# Designing a helical minibinder against ribosomal protein uL23

The site on bacterial large ribosomal subunit protein uL23 posed a mixed chemical problem. Nonpolar side chains lay beside charged ones, across helix, strand and loop, so a binder had to cover greasy surface while leaving polar groups with partners or access to water. The starting design was an 86-residue helical minibinder. All structures and binding outcomes here were computed, and none came from an experiment.

Target sequence: MIPQEIIIRPILTEKSTELEAVNNQYTFEVHRAANKIEIRKAVEMVFGVRVDKVRTMVMRGNLRRVGRFTGKTRQWKKAVVTLHSGDAIDLYGED

Starting binder sequence: SEKYRELRRKMMSLFGKFNLLIKFAKDEKERKEARKIVNKFTRKFWSANEEELEELVKLFEEAYETFVKDNPEAYKKLKKFEAENQ

The two are predicted to dock like this:
Amino acid sequence: MIPQEIIIRPILTEKSTELEAVNNQYTFEVHRAANKIEIRKAVEMVFGVRVDKVRTMVMRGNLRRVGRFTGKTRQWKKAVVTLHSGDAIDLYGED
Amino acid sequence: SEKYRELRRKMMSLFGKFNLLIKFAKDEKERKEARKIVNKFTRKFWSANEEELEELVKLFEEAYETFVKDNPEAYKKLKKFEAENQ
Repeated sequence: MIPQEIIIRPILTEKSTELEAVNNQYTFEVHRAANKIEIRKAVEMVFGVRVDKVRTMVMRGNLRRVGRFTGKTRQWKKAVVTLHSGDAIDLYGED
Repeated sequence: SEKYRELRRKMMSLFGKFNLLIKFAKDEKERKEARKIVNKFTRKFWSANEEELEELVKLFEEAYETFVKDNPEAYKKLKKFEAENQ
């Protein structure tokens, strides 16, 4: 899988923002097929940072009807990435 | 949409190219300039809709072309790296 397609978007919530400030941890939606090694490389490539740890989990959807179709809301993979001390990602471009 | 995915793929490719240019920078001044460019586009990228992303790709490609013209040694190393299968 090419690294350019692995990181889908950052998850920007009050909880994830607190994890950035306290633990230097950043939360992303990633491609469901991506493993921890691929995610680490993609984050390091895109943001130019050193990654200490990657944790992943699959988030489940519920059944729902959307127009003419019945299906689950999308399953998606969440990654929590811990950066090396001294590295940071500026997801909002402030600073 | 498929156009949106393509635009995002182009942005991610450009981020990757600039991070290699940062790695291959000849001195700290050049490295800091490359980092400023990456940070500028990162700041806008994640909140961009399809129309905004189309403009960002154009601007980022222009910044890339300008940077490599101004910094040919880093560009030479980047092209060599790309030719060697990565």

Each round made one or two swaps in the binder and compared the result with the best design so far.

## Round 1: Arg8Met and Arg9Glu

Arg8Met with Arg9Glu was predicted to be deleterious. In the binder's first helix, Arg8 had hydrogen-bonded to the backbone of target Ile7 and Ile8, while Arg9 formed a salt bridge with target Glu5. The variant had no reliable pose. Methionine lacks arginine's donors and glutamate could repel Glu5, so either swap might have been responsible.

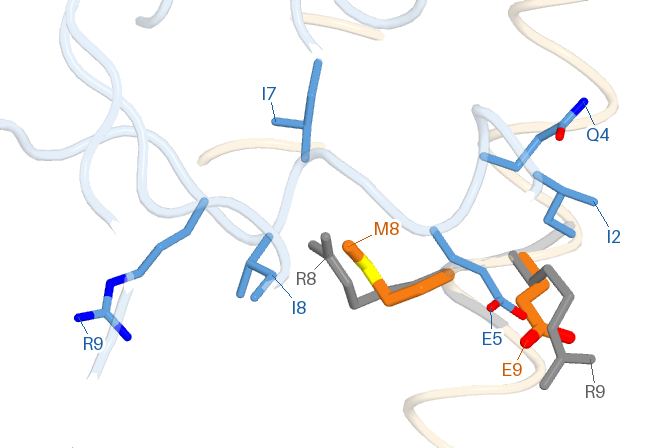
Arg8Met and Arg9Glu overlaid on the earlier pose near target Glu5, Ile7 and Ile8, with old side chains gray, new ones orange and target residues blue. Throughout, dashed lines are the polar contacts of just the one model drawn; only those that persist from model to model count as bonds in the text.

## Round 2: Arg8Tyr

Arg8Tyr gave a predicted loss, and the binder could not be placed with confidence. Arginine's flexible chain ends in several hydrogen-bond donors, well suited to backbone carbonyls. Tyrosine's single hydroxyl on a rigid ring probably could not reproduce the bonds to target Ile7 and Ile8.

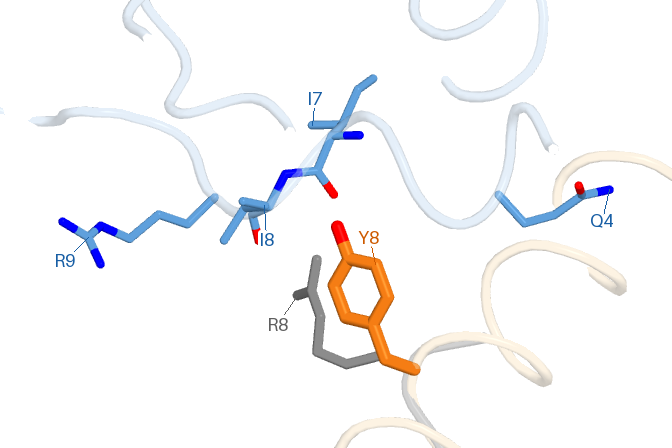
Arg8Tyr overlaid on the earlier pose beside target Gln4, Ile7, Ile8 and Arg9.

## Round 3: Arg43Lys

Computed binding went down with Arg43Lys. Arg43, in the binder's second helix, had rested against Gly93 in the target's C-terminal loop, and the lysine variant had no dependable pose. Since the charge was preserved, arginine's reach or its flat guanidinium group may have mattered.

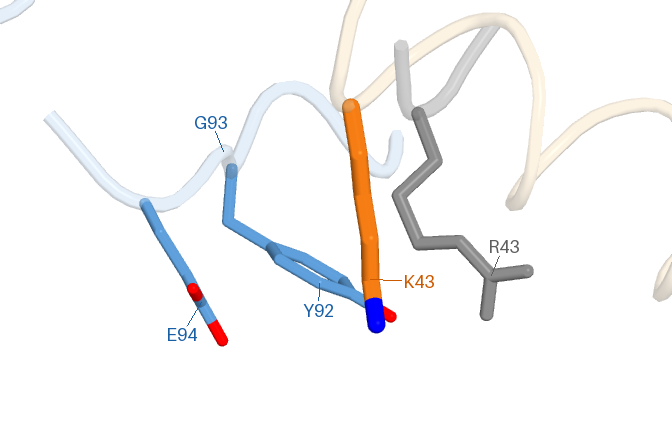
Arg43Lys beside target Tyr92, Gly93 and Glu94.

## Round 4: Trp46Phe

Trp46Phe was predicted to be beneficial. The smaller ring, on the second helix, lay against the same target residues as tryptophan had: Ile7, Arg9, Pro10 and Phe47. Nearby, binder Arg43 gained a salt bridge with target Asp90 and contact with Leu91. Phenylalanine may have fitted this largely nonpolar patch more neatly, letting the helix settle against the loop. The swap was carried forward.

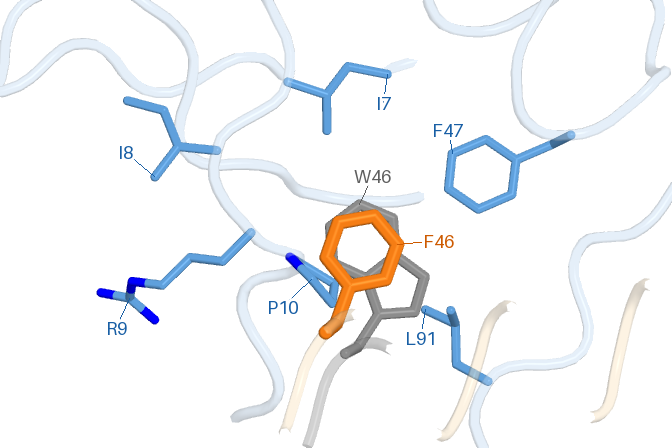
Trp46Phe among target Ile7, Arg9, Pro10, Phe47 and Leu91.

## Round 5: Arg35Asn

Arg35Asn brought a large predicted loss. Arg35, on the second helix, had only grazed target Phe47 and Gly48, yet the asparagine variant had no trustworthy pose. Such light contact did not explain the size of the effect.

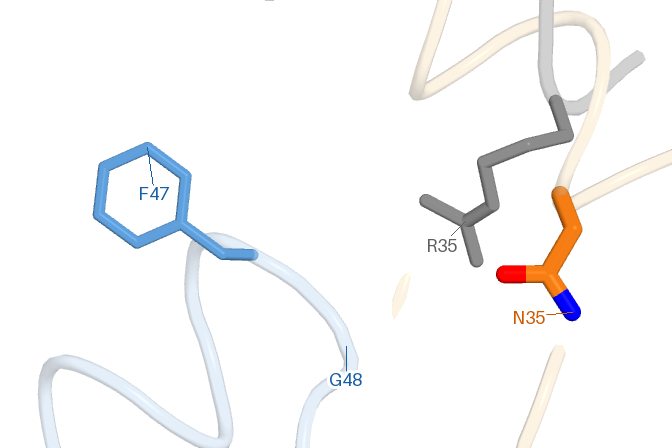
Arg35Asn near target Phe47 and Gly48.

## Round 6: Met12Phe and Ser13Asp

Together, Met12Phe and Ser13Asp were predicted to be strongly deleterious. On the first helix, Met12 had nestled against target Gln4, Ile7 and Val46, while Ser13 just brushed Gln4. No convincing pose emerged. A rigid ring might have crowded a space that suited flexible methionine, or aspartate might have been unwelcome near the target's acidic Glu5, but the two were not tested separately.

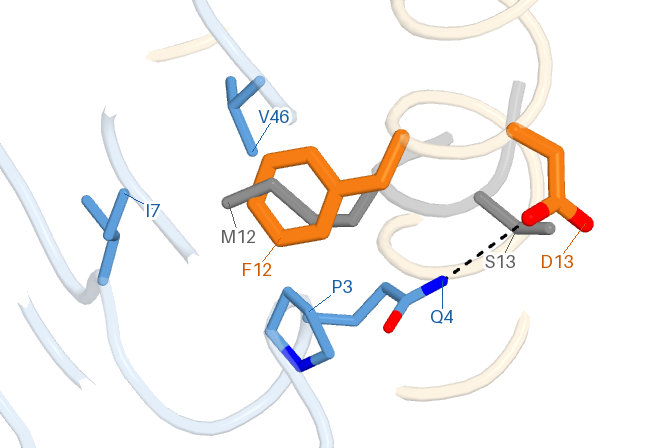
Met12Phe and Ser13Asp near target Pro3, Gln4, Ile7 and Val46.

## Round 7: Arg43Gly

With Arg43Gly, computed binding fell sharply. By now binder Arg43 lay along target Asp90, Leu91, Tyr92 and Gly93, with a salt bridge to Asp90 and a hydrogen bond to the Gly93 backbone. The glycine variant's placement was uncertain. Removing the side chain presumably forfeited this hold on the loop, and glycine may also have loosened the helix.

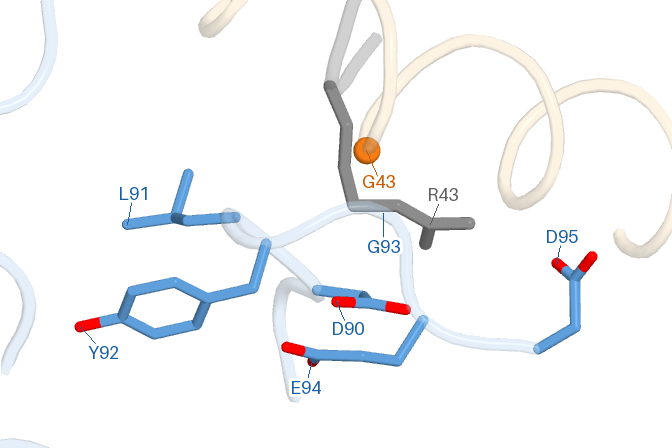
Arg43Gly beside the target loop from Asp90 to Asp95.

## Round 8: Phe15His

Phe15His resulted in a predicted loss. Both rings, projecting from the first helix, made contact with target Val46. Histidine is smaller and more polar, so it was probably a poorer cover for valine's methyl groups even though the contact survived.

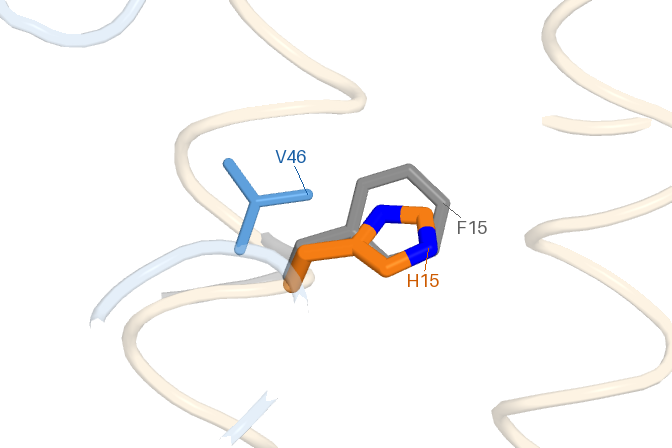
Phe15His against target Val46.

## Round 9: Asn19Ala and Lys40Arg

Computed binding dropped steeply with Asn19Ala and Lys40Arg, and no pose could be trusted. Asn19, on the first helix, had hydrogen-bonded to the backbone of target Met45 and Val46 and touched Gly48. Lys40, on the second, had leaned on target Asp95. Losing an amide that could satisfy backbone groups at the end of a target helix seemed the likelier cause, though neither swap was isolated.

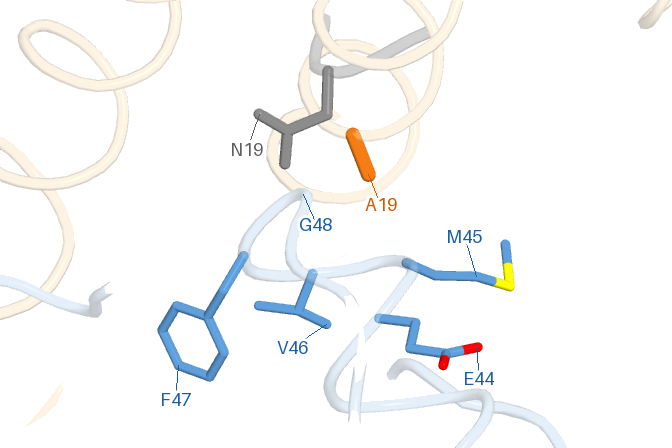
Asn19Ala beside target Met45, Val46, Phe47 and Gly48.

## Round 10: Arg9Ile

Arg9Ile produced a predicted gain. The binder's arginine had touched and formed a salt bridge with target Glu5, whereas isoleucine contacted Ile2, Gln4 and Glu5. Binder Arg5 now paired with target Glu5, Ser13 hydrogen-bonded to target Gln4, and Arg43 bonded to the target's Glu94 backbone. The design apparently benefited from added nonpolar contact while a neighbor took over the charge pair. Ile9 was kept.

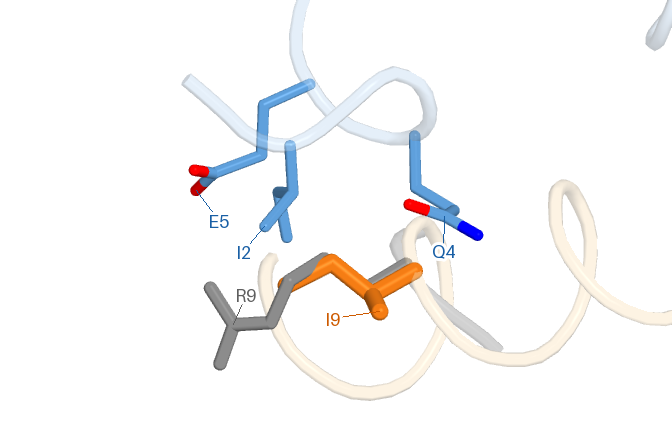
Arg9Ile beside target Ile2, Gln4 and Glu5.

## Round 11: Phe46Ala

Phe46Ala was predicted to be deleterious. The binder's ring had covered target Ile7, Arg9, Pro10 and Phe47, but the variant took a different pose, with alanine against target Leu12. Alongside round 4, this suggested that the patch suited a medium-sized ring and that a methyl group was too little to hold the binder there.

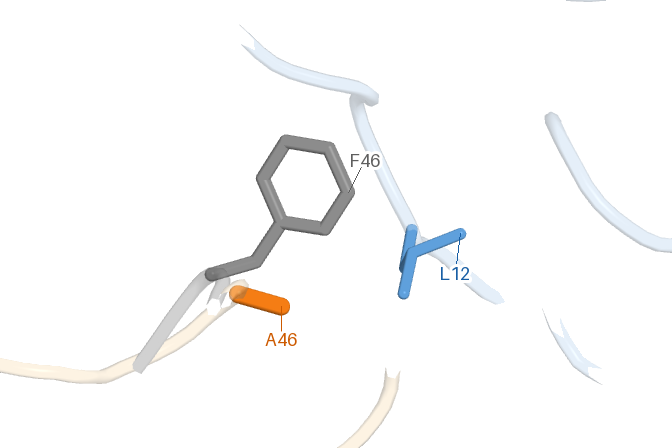
Phe46Ala near target Leu12, with the old binder overlaid on the new pose.

## Round 12: Arg35Ile

A large predicted loss followed Arg35Ile. As with asparagine, arginine's glancing contact with target Phe47 and Gly48 gave way to an unreliable pose. Both a polar and a nonpolar replacement had fared poorly, hinting that length or positive charge mattered, although the contacts did not show why.

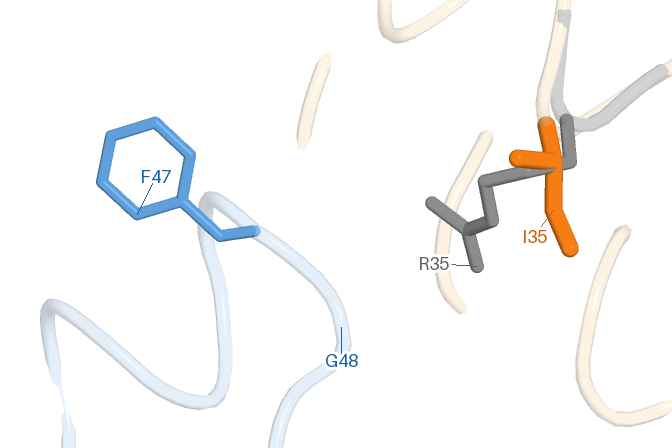
Arg35Ile near target Phe47 and Gly48.

## Round 13: Lys40Arg and Thr42Leu

Computed binding rose sharply with Lys40Arg and Thr42Leu, both on the second helix. Leu42 lay against target Phe47, as threonine had. Arg40 only skimmed target Asp95, where lysine had made fuller contact, and binder Lys44 lost its salt bridge to Asp95. Leucine's larger nonpolar surface and better helix propensity offered a plausible explanation, but the gain could be assigned only to the pair. Both swaps were carried forward.

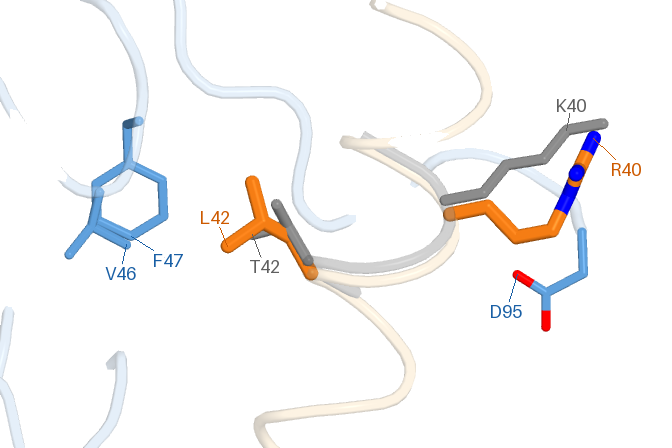
Thr42Leu and Lys40Arg with target Val46, Phe47 and Asp95.

## Round 14: Lys58Pro and Thr66Glu

Lys58Pro with Thr66Glu was predicted to be neutral. Both positions lay on the binder's third helix, without persistent target contact before or after. Proline can disrupt a helix, so this result was no assurance about folding stability. Neither swap was kept.

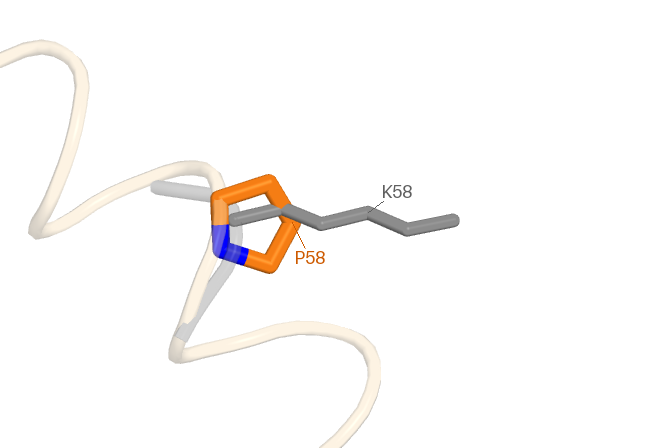
Lys58Pro, with no target residue close enough to draw.

## Round 15: Asp70Glu

Asp70Glu left computed binding essentially unchanged. The swap lengthened an acidic side chain on the third helix by one carbon, and neither version engaged the target steadily. It was not retained.

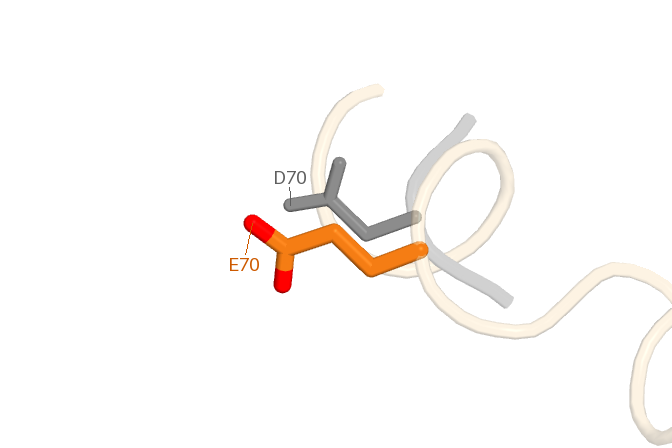
Asp70Glu, with no target residue within drawing range.

## Round 16: Ile37Val and Val68Ala

Ile37Val and Val68Ala together made little predicted difference. They trimmed nonpolar side chains on the second and third helices, at positions with no lasting target contact in either design. The best design so far stood.

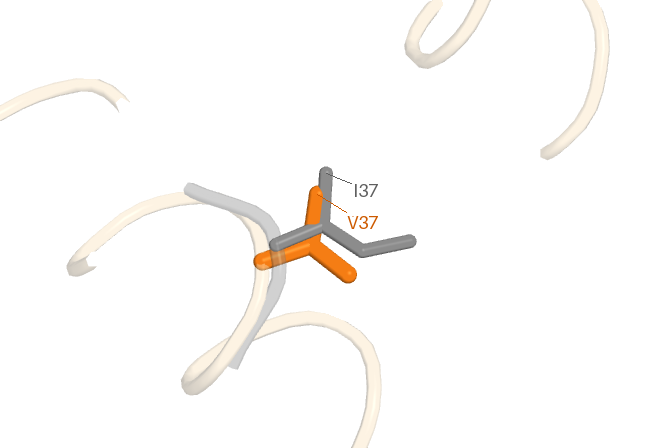
Ile37Val, with no target residue near enough to be shown.

## Round 17: Arg8Leu

Arg8Leu was predicted to be strongly deleterious, and the complex had no well-defined pose. Leucine's side chain cannot donate hydrogen bonds to the backbone of target Ile7 and Ile8. Although those residues are hydrophobic, what they offered this position was evidently their polar main chain.

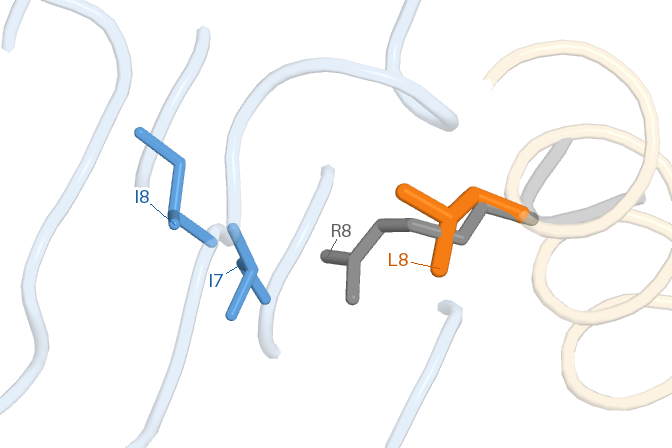
Arg8Leu overlaid on the earlier pose beside target Ile7 and Ile8.

## Round 18: Arg40Tyr

For Arg40Tyr, the prediction was neutral. Tyrosine rested on target Asp95, which arginine had scarcely reached, but the fuller contact brought no clear advantage. Binder position 40 thus seemed not to need a positive charge, which indirectly pointed toward Leu42 in round 13. Arg40 stayed.

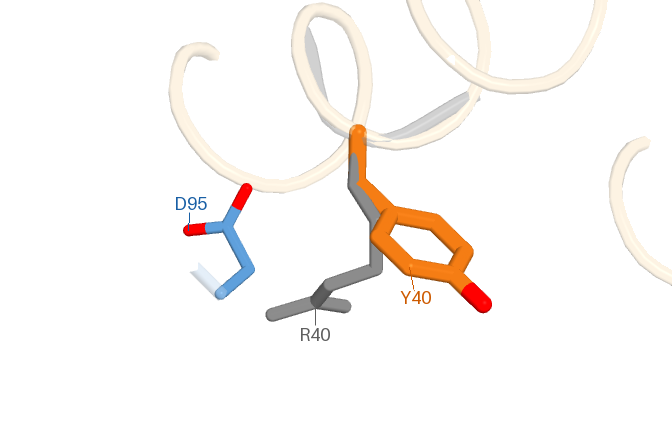
Arg40Tyr beside target Asp95.

## Round 19: Arg8Pro

Computed binding went down steeply with Arg8Pro. Proline made no stable target contact in place of arginine's bonds to the Ile7 and Ile8 backbone. Binder Arg5 also lost its salt bridge to target Glu5, and Ser13 its hydrogen bond to target Gln4. Besides removing the donors, proline may have distorted the first helix.

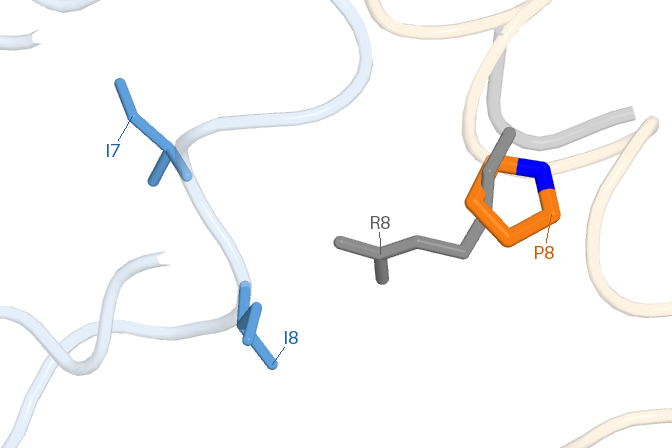
Arg8Pro beside target Ile7 and Ile8.

## The final design

The best design overall came from round 13 and carried Arg9Ile, Lys40Arg, Thr42Leu and Trp46Phe. It was predicted to bind far better than the start, with a confidently modelled interface.

Final binder sequence: SEKYRELRIKMMSLFGKFNLLIKFAKDEKERKEARKIVNRFLRKFFSANEEELEELVKLFEEAYETFVKDNPEAYKKLKKFEAENQ

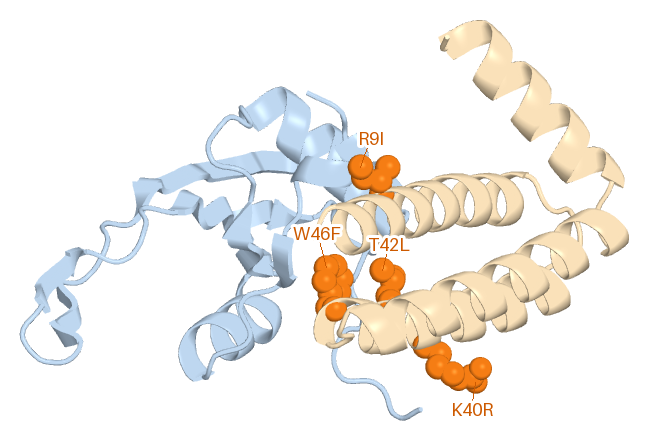
The final complex, with the target pale blue, the binder pale orange and side chains that differ from the start as orange spheres.

## What the target wants from a binder

The predictions favored nonpolar side chains of the right size. Binder Phe46 suited the patch of target Ile7, Arg9, Pro10 and Phe47 better than tryptophan or alanine, and Phe15 suited target Val46 better than histidine. Ile9 was favored over arginine beside target Ile2, Gln4 and Glu5, with binder Arg5 and Ser13 supplying the polar partners. Leu42 on target Phe47 and Met12 on target Gln4, Ile7 and Val46 completed the packing, though both were tested only in paired swaps.

They also favored well-placed hydrogen-bond donors. Binder Arg8, bonded to the target's Ile7 and Ile8 backbone, outperformed every replacement tried. Arg43, which finally paired with target Asp90 and Asp95 and bonded to the Gly93 backbone, was preferred to lysine or glycine. Asn19 against the target's Met45 and Val46 backbone looked worth keeping, on less direct evidence.

The changes to avoid, by these predictions, were replacing Arg8 or Arg43, shrinking position 46 to alanine, making position 15 polar, and treating the lightly touching Arg35 as dispensable. Tyrosine at position 40 and the swaps tried away from the interface offered no computed advantage.